Designing a minibinder against a DUF2116 family Zn-ribbon protein

The target is a bacterial DUF2116 family Zn-ribbon domain-containing protein, or possibly one domain of it.

Target sequence: MKGCLECGRELLGRCDKKYCSDGCRNSYNNRVHREEMEESRLINRILNNNRKILKGLIIAGRRSSTLLELSEKGFNFRYSTSFEMKKNRKVVIYCYNYSYIIGSKGIVYVAQKII

Starting binder sequence: QQYNIDFSKGGEALFLYFSEIAQYVFSIKYSKKFSKEELEKYGKEFIEKYKNKKIKNQSELMDLYEKFLKEQ

Structure prediction before any mutation:
Amino acid sequence: MKGCLECGRELLGRCDKKYCSDGCRNSYNNRVHREEMEESRLINRILNNNRKILKGLIIAGRRSSTLLELSEKGFNFRYSTSFEMKKNRKVVIYCYNYSYIIGSKGIVYVAQKII
Amino acid sequence: QQYNIDFSKGGEALFLYFSEIAQYVFSIKYSKKFSKEELEKYGKEFIEKYKNKKIKNQSELMDLYEKFLKEQ
């Protein structure tokens, strides 16, 4: 038996019914929207922190780091904004206008994209 | 807004790049539970187990890698 998506009450009427009332429909949709906006804000914070880490390296005049150093600085590898495939199966991963390429032995090459 | 790289657009190269990242990240996190030699072995085993499994993105790979280590 399928229940209302918001309150869990047994649904009466059409078999395709999802909500017991317009109130539950509105409440469910509002709650889902808030949850999606909260997730988006969290991911944006993560991406901005990653950008600050890469920017810090560039400002310090560096062109490389390591996976270990980035991990210790709190770099989050789960999220990125784009990528670019290069020759020889090399991959450039972007965090906005900053990028990194994984080299051998955990070395990471960092750069700023020219706009 | 897209926050993950779609592995289907880069195939095996993206899988291997992020598998190496996962190996380094989780070697740090699990260094007290597993030896260096065990972590290297599990990294190779993860690649063999999942290389043909069409992992969607780096977030899924990171989750699968940690789950794989927890099962050891």
């Amino acid at each position: 038996m399928k229940g209302c998506l918001e309150c869990g009450r047994e649904l009466l009427g059409r078999c395709d019914k999802k909500y017991c009332s317009d109130g539950c429909r509105n409440s469910y949709n509002n709650r889902v929207h808030r949850e999606e906006m909260e997730e988006s804000r969290l991911i944006n914070r993560i991406l901005n922190n990653n950008r600050k880490i890469l920017k810090g390296l560039i400002i310090a005049g560096r062109r490389s780091s390591t996976l270990l150093e980035l991990s210790e600085k709190g770099f989050n590898f789960r999220y990125s904004t784009s990528f670019e495939m290069k020759k020889n199966r090399k991959v450039v991963i972007y965090c906005y206008n900053y990028s990194y390429i994984i080299g051998s032995k955990g070395i990471v090459y960092v750069a700023q994209k020219i706009i | 807004q897209q926050y993950n790289i779609d592995f289907s657009k880069g195939g095996e190269a993206l899988f291997l790049y992020f598998s190496e990242i996962a190996q380094y990240v989780f070697s740090i996190k699990y260094s007290k539970k597993f030896s260096k030699e065990e972590l290297e072995k599990y990294g190779k085993e993860f690649i063999e187990k999942y290389k043909n499994k069409k992992i969607k993105n780096q977030s899924e790979l990171m989750d699968l890698y940690e789950k794989f280590l927890k099962e050891q």

Every structure and binding effect described here is computed rather than measured.

Would swapping the starting design for the Y3W/Y17A variant improve predicted binding? Yes, and it becomes the current lead. In the binder's opening loop, Trp3 keeps tyrosine's contacts with target Ile43, Leu47 and Ser80 and also reaches Ser40. In helix 1, Ala17 gives up tyrosine's packing and hydrogen bond at target Val91 and only grazes Ile102. The broader ring, the reduced bulk on the helix, or both may help.

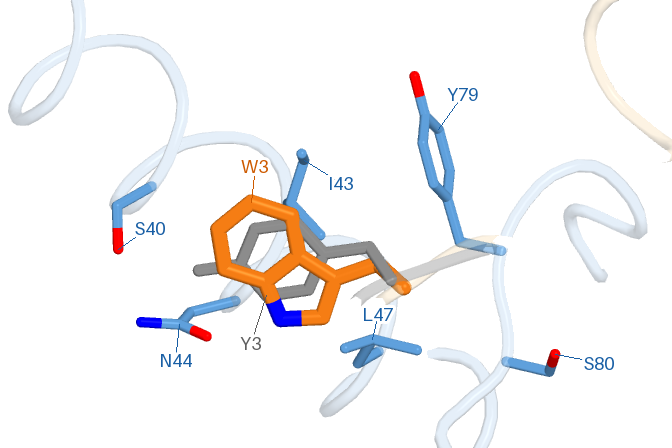
Y3W, with the old side chain gray, the new one orange, and target residues including Ser40, Ile43 and Leu47 blue. The close-ups each come from a single predicted structure, whose polar contacts are dashed; only those that persist from model to model count as bonds in the text.

How does V25F/D63E change affinity? It is predicted to lower it sharply. In the current lead, Val25 rests against target Phe77, and Asp63 in helix 3 forms a salt bridge with target Arg78. The variant cannot be placed reliably on the target, so crowding by the larger side chains is only a guess.

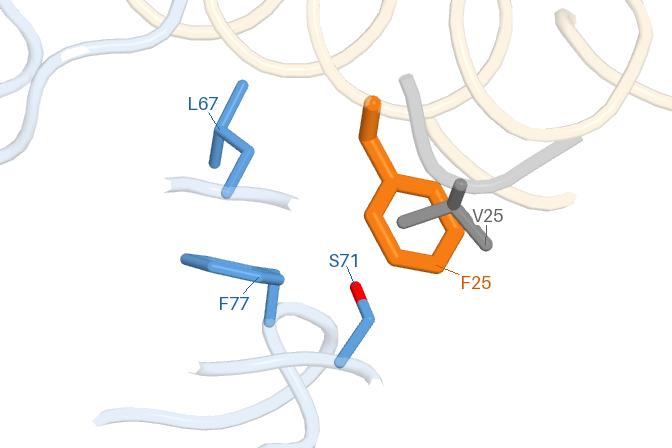
V25F beside target Leu67, Ser71 and Phe77.

True or false: N4D/I21S weakens predicted binding. True, and severely. Binder Asn4 normally hydrogen-bonds to the backbone of target Arg78, while binder Ile21 sits among target Leu67, Phe77 and Ile102. No trustworthy arrangement emerges for the variant. Small, polar serine probably suits that greasy patch poorly, though the new loop charge could also matter.

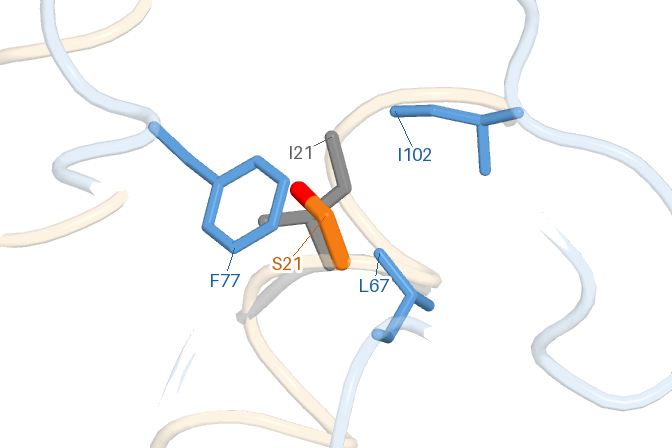
I21S beside target Leu67, Phe77 and Ile102.

Does A13F/L14E tend to improve or spoil binding? It is expected to spoil it badly. On helix 1, Phe13 adds target Met85 to alanine's contact with Arg89, but Glu14 retains only Phe83 of leucine's target partners, losing Val91. The binder's loop also loses hydrogen bonds to target Arg78 and Ser80. Placing a carboxylate against hydrophobic side chains is a plausible cost.

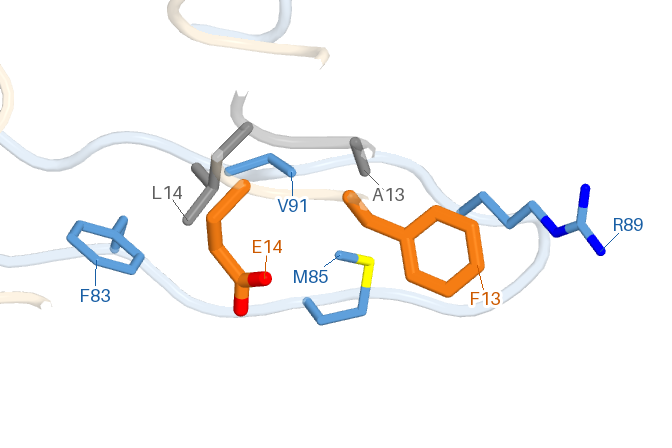
A13F/L14E beside target Phe83, Met85, Arg89 and Val91.

Is W3H/E20Y likely to improve, impair or maintain binding? It is predicted to maintain it, and the current lead stays. Binder His3 keeps target Leu47 and the backbone bond to Ser80 but loses Ser40 and Ile43. On helix 1, Tyr20 trades target Leu67 for Ile102 and hydrogen-bonds to the backbone of Lys105 instead of Gly106. Gains and losses may cancel.

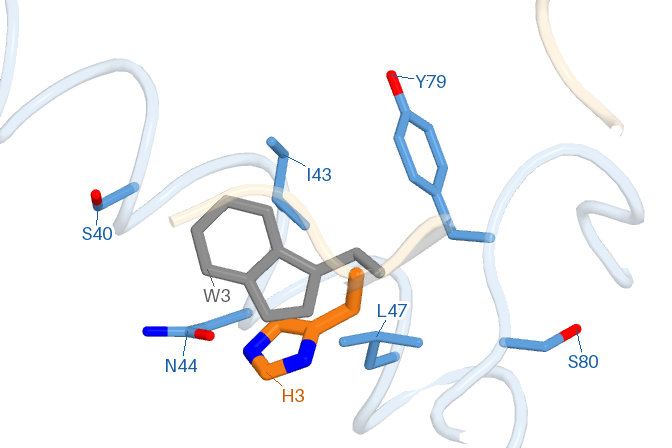
W3H beside target Ser40, Ile43, Leu47 and Ser80.

Would swapping the current lead for I28V/S59A improve the design? Yes, predicted binding improves, and both edits carry forward. Val28 in helix 1 touches target Leu67 as well as Leu68. Ala59 in helix 3 exchanges serine's hydrogen bonds to target Arg78 for packing against Tyr79. The binder shifts, bringing its Phe18 onto target Phe83 and Val91 while its loop loses hydrogen bonds to Arg78 and Ser80. Better nonpolar fit may outweigh the lost bonds, though neither edit can be credited alone.

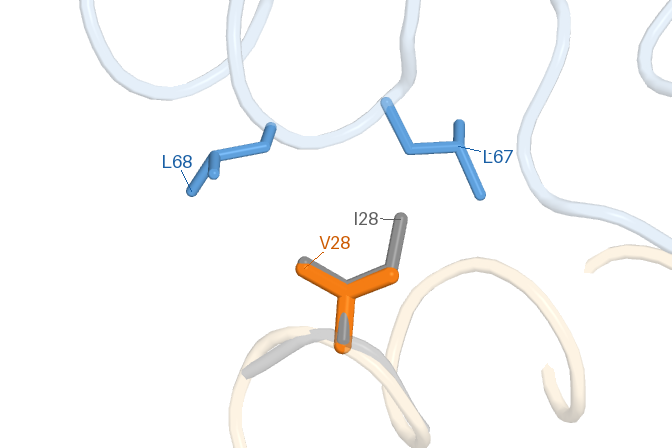
I28V beside target Leu67 and Leu68, with the old binder overlaid on the new pose.

How does Q2T/Q58W change affinity? It lowers predicted affinity. Binder position 2 only skims the target either way. In helix 3, Trp58 preserves glutamine's contacts with target Phe77 and Arg78 but loses the hydrogen bond to Ser80, and binder Ala59 leaves target Tyr79. A slender amide may fit this site better than a bulky ring.

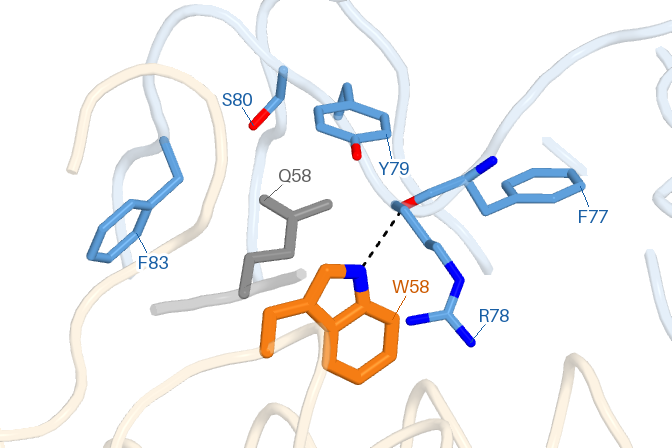
Q58W beside target Phe77, Arg78, Tyr79 and Ser80.

True or false: Q1E/F18L makes a weaker binder. True, far weaker in the prediction. Glu1, at the binder's tip, merely brushes target Thr81. Binder Leu18 keeps target Phe83 but loses Val91, and the binder shifts, taking its Leu14 and Ala17 off target Met85. Leucine may be too small to span the surface that phenylalanine covers.

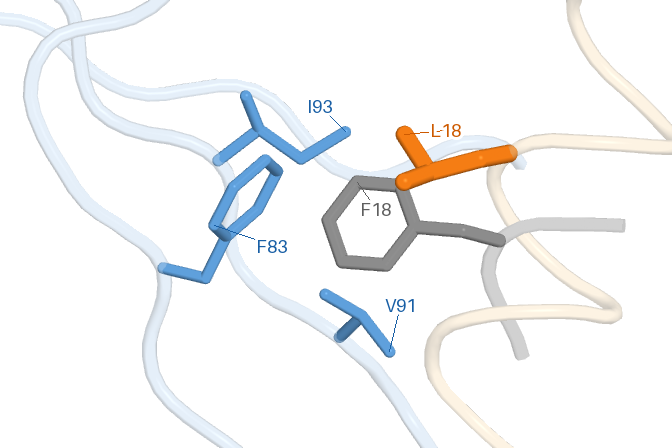
F18L beside target Phe83, Val91 and Ile93.

Does W3Y/L16Y tend to improve or spoil binding? It spoils modelled binding. Binder Tyr3 regains the backbone bond to target Ser80 but loses Asn44, while Tyr16 in helix 1 gives up leucine's packing against target Arg89. The binder moves, drawing its Phe18 off target Phe83 and Val91. The restored bond apparently cannot repay the lost packing.

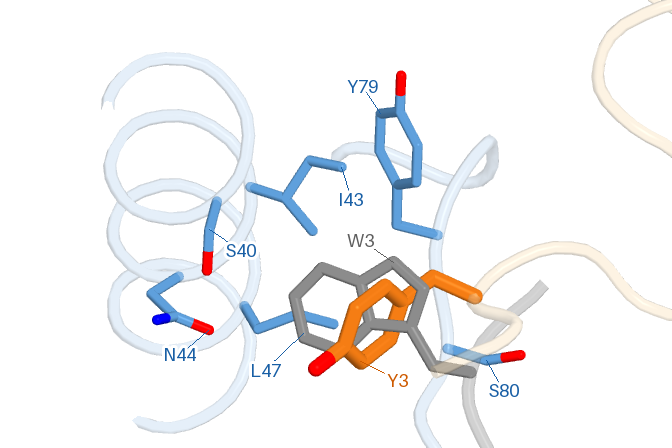
W3Y beside target Ile43, Asn44, Leu47 and Ser80.

Is W3I/A17Y likely to improve, impair or maintain binding? It is predicted to impair it greatly. Binder Ile3 loses tryptophan's hold on target Ile43, Asn44 and Leu47. Binder Tyr17 leaves target Met85 to pack and hydrogen-bond at Val91 and Ile102, while the binder's Phe18 moves from target Phe83 and Val91 to Ile93. Tyrosine may gain its contacts at its neighbor's expense.

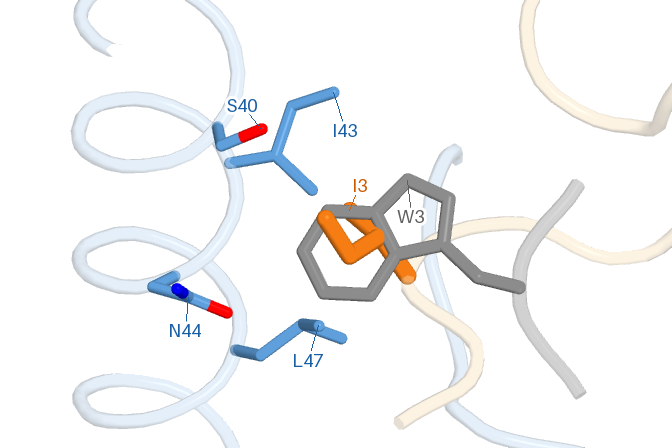
W3I beside target Ser40, Ile43, Asn44 and Leu47.

Would A17Y/Q58N improve on the current lead? No, it is a large predicted setback. Binder Tyr17 again occupies target Val91, and binder Phe18 again loses target Phe83. In helix 3, the shorter Asn58 keeps the bond to target Phe77 but misses Arg78 and Ser80. Both returns to Tyr17 fare poorly, suggesting that alanine fits better, although each comes with another edit.

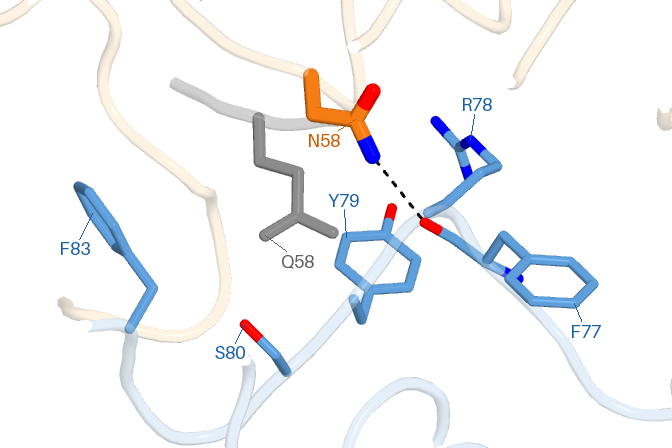
Q58N beside target Phe77, Arg78 and Ser80.

How does L16I/D63E change affinity? Computed affinity falls steeply. Binder Ile16 loses leucine's contact with target Arg89, and binder Phe18 slips off target Val91. In helix 3, Glu63 preserves the salt bridge to target Arg78 and adds packing. These modest contact changes do not explain so large a drop.

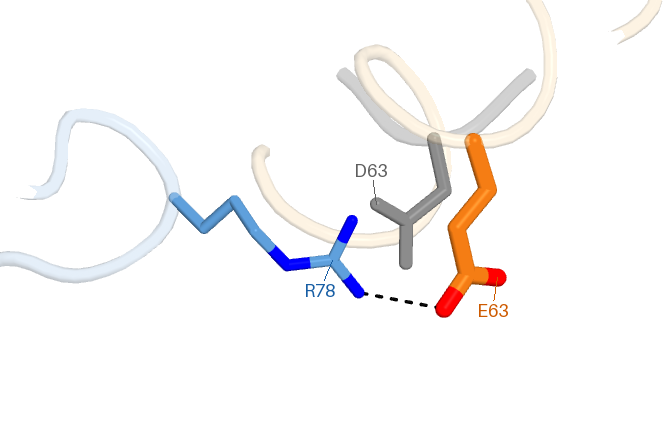
D63E beside target Arg78.

True or false: A13E/Y24K weakens binding. False, it is predicted to strengthen it, and this variant becomes the current lead. Where alanine hardly reached the target, binder Glu13 lies against target Met85 and forms a salt bridge with Arg89. Farther along helix 1, Lys24 keeps tyrosine's packing with target Ile102 and Gly103, drops Ser104, and adds a hydrogen bond to the Gly103 backbone. Both side chains offer a carbon stem and a charged tip, and either could supply the gain.

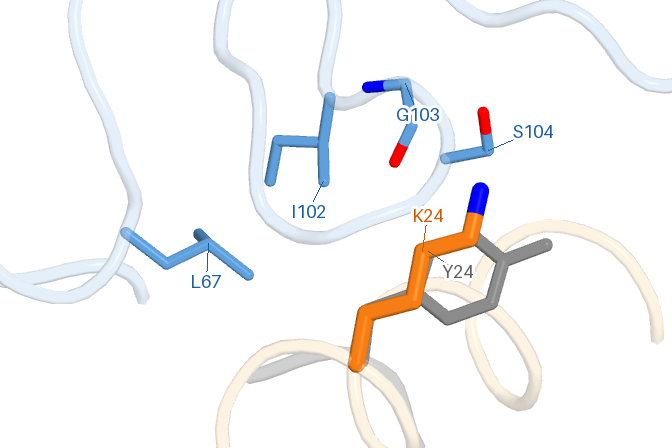
Y24K beside target Ile102, Gly103 and Ser104.

Does Q58V/D63G tend to improve or spoil binding? It is expected to spoil it. Binder Val58 finds target Phe83 but lacks glutamine's hydrogen bonds to Phe77 and Ser80, and binder Gly63 has no side chain to pair with target Arg78. The new hydrophobic contact seems a poor exchange for these polar links.

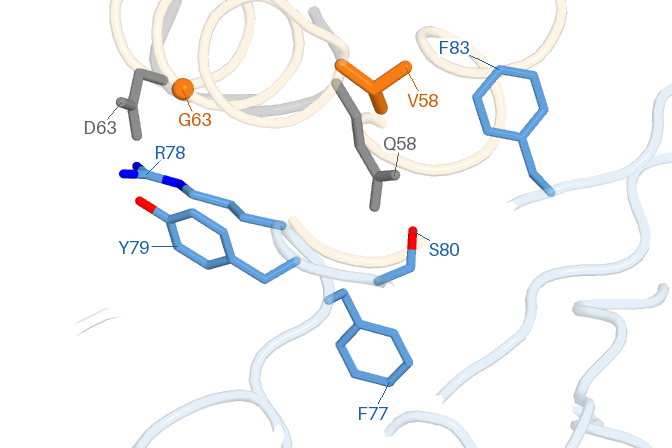
Q58V/D63G beside target Phe77, Arg78, Ser80 and Phe83.

Is L16F/V28L likely to improve, impair or maintain binding? The prediction is that it impairs it. Both helix 1 residues keep their target partners, Phe16 against Arg89 and Leu28 against Leu67 and Leu68. The contacts leave the decline unexplained, though the extra bulk may fit less comfortably.

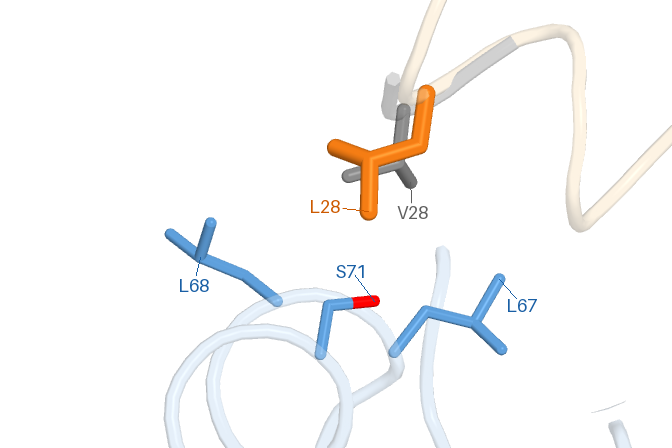
V28L beside target Leu67, Leu68 and Ser71.

Would swapping the current lead for F18V/D63Q help? No, predicted binding is much worse. Binder Val18 no longer reaches target Phe83 or Val91, and the neutral Gln63 gives up the salt bridge to target Arg78. Hydrophobic packing and charge pairing disappear together, so their costs cannot be separated.

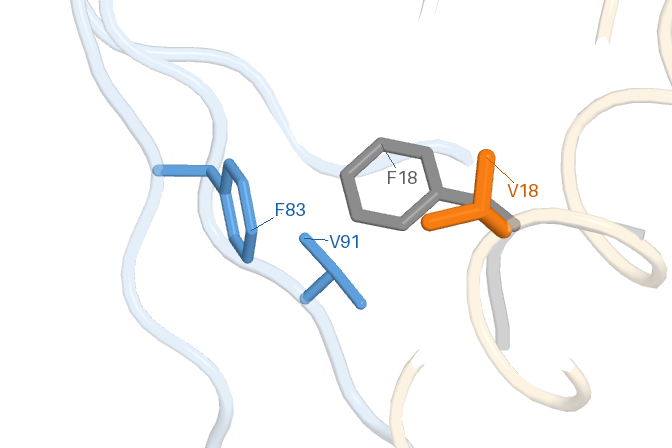
F18V beside target Phe83 and Val91.

How does I21L/F26E change affinity? It is predicted to lower it. Binder Leu21 moves from target Val91 to Ile93 and Ile102, and binder Lys24 switches its hydrogen bond from target Gly103 to Ile102. Binder position 26 scarcely meets target Arg78 either way, so losing that phenylalanine might instead disturb the binder's own packing.

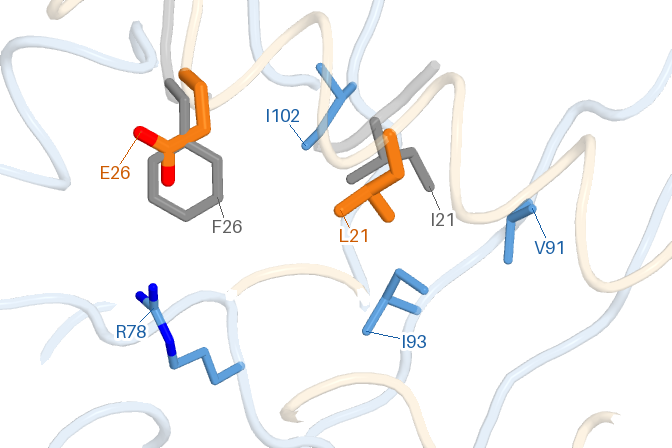
I21L/F26E beside target Arg78, Val91, Ile93 and Ile102.

True or false: F18W/D63N weakens binding. True, by a wide predicted margin. Binder Trp18 holds target Phe83 but loses Val91, and binder Asn63 reduces the salt bridge with target Arg78 to a hydrogen bond. Packing also lapses between binder Val28 and target Leu68, hinting that the larger ring may unsettle helix 1.

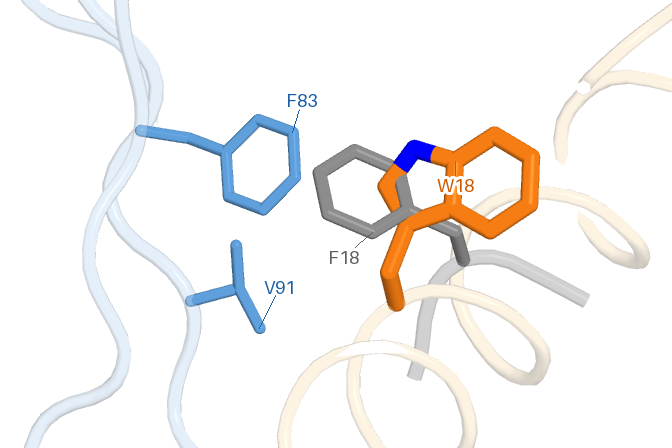
F18W beside target Phe83 and Val91.

Does E13S/Y30F tend to improve or spoil binding? It greatly spoils computed binding. Binder Ser13 loses glutamate's packing with target Met85 and its salt bridge to Arg89, while position 30 in helix 1 makes no lasting target contact either way. This points toward Glu13, though an effect of the missing tyrosine hydroxyl within the binder remains possible.

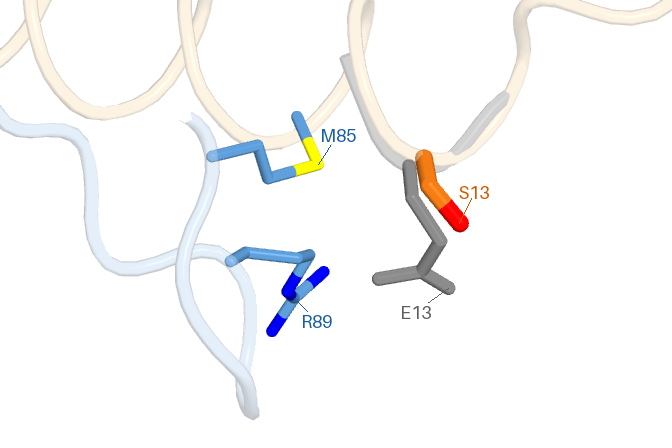
E13S beside target Met85 and Arg89.

The best design overall carries Y3W/A13E/Y17A/Y24K/I28V/S59A. It is predicted to bind far better than the starting design, with a confidently modelled interface.

Final binder sequence: QQWNIDFSKGGEELFLAFSEIAQKVFSVKYSKKFSKEELEKYGKEFIEKYKNKKIKNQAELMDLYEKFLKEQ

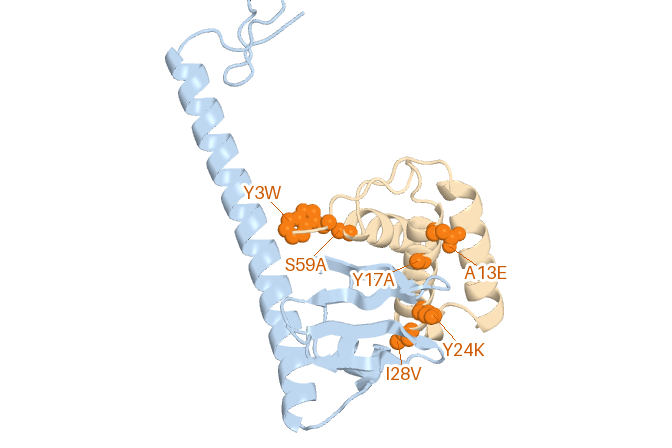
The final complex, with the target pale blue, the binder pale orange, and side chains that differ from the start as orange spheres.

The predictions favor a binder whose first helix lays closely fitted nonpolar side chains on the target: Leu14 on target Phe83 and Met85, Leu16 on Arg89, Phe18 on Phe83 and Val91, Ile21 on Val91, Val25 on Phe77, and Val28 on Leu67 and Leu68. Small alanines suit binder positions 17 and 59. The loop's Trp3 covers target Ile43, although histidine is tolerated there in one variant.

Around that packing, they favor acidic partners for the target's arginines, with binder Glu13 facing Arg89 and binder Asp63 and Glu66 facing Arg78. Long polar side chains supply hydrogen bonds, from binder Gln58 to target Phe77 and Ser80 and from binder Lys24 to target Gly103.

Because the edits come in pairs, advice on any single position is an inference. Within that limit, the predictions argue against resizing the binder's Phe18, restoring Tyr17, putting polar residues at 14 or 21, shortening Glu13, or replacing Leu16, Gln58 or Asp63, even with a close chemical relative.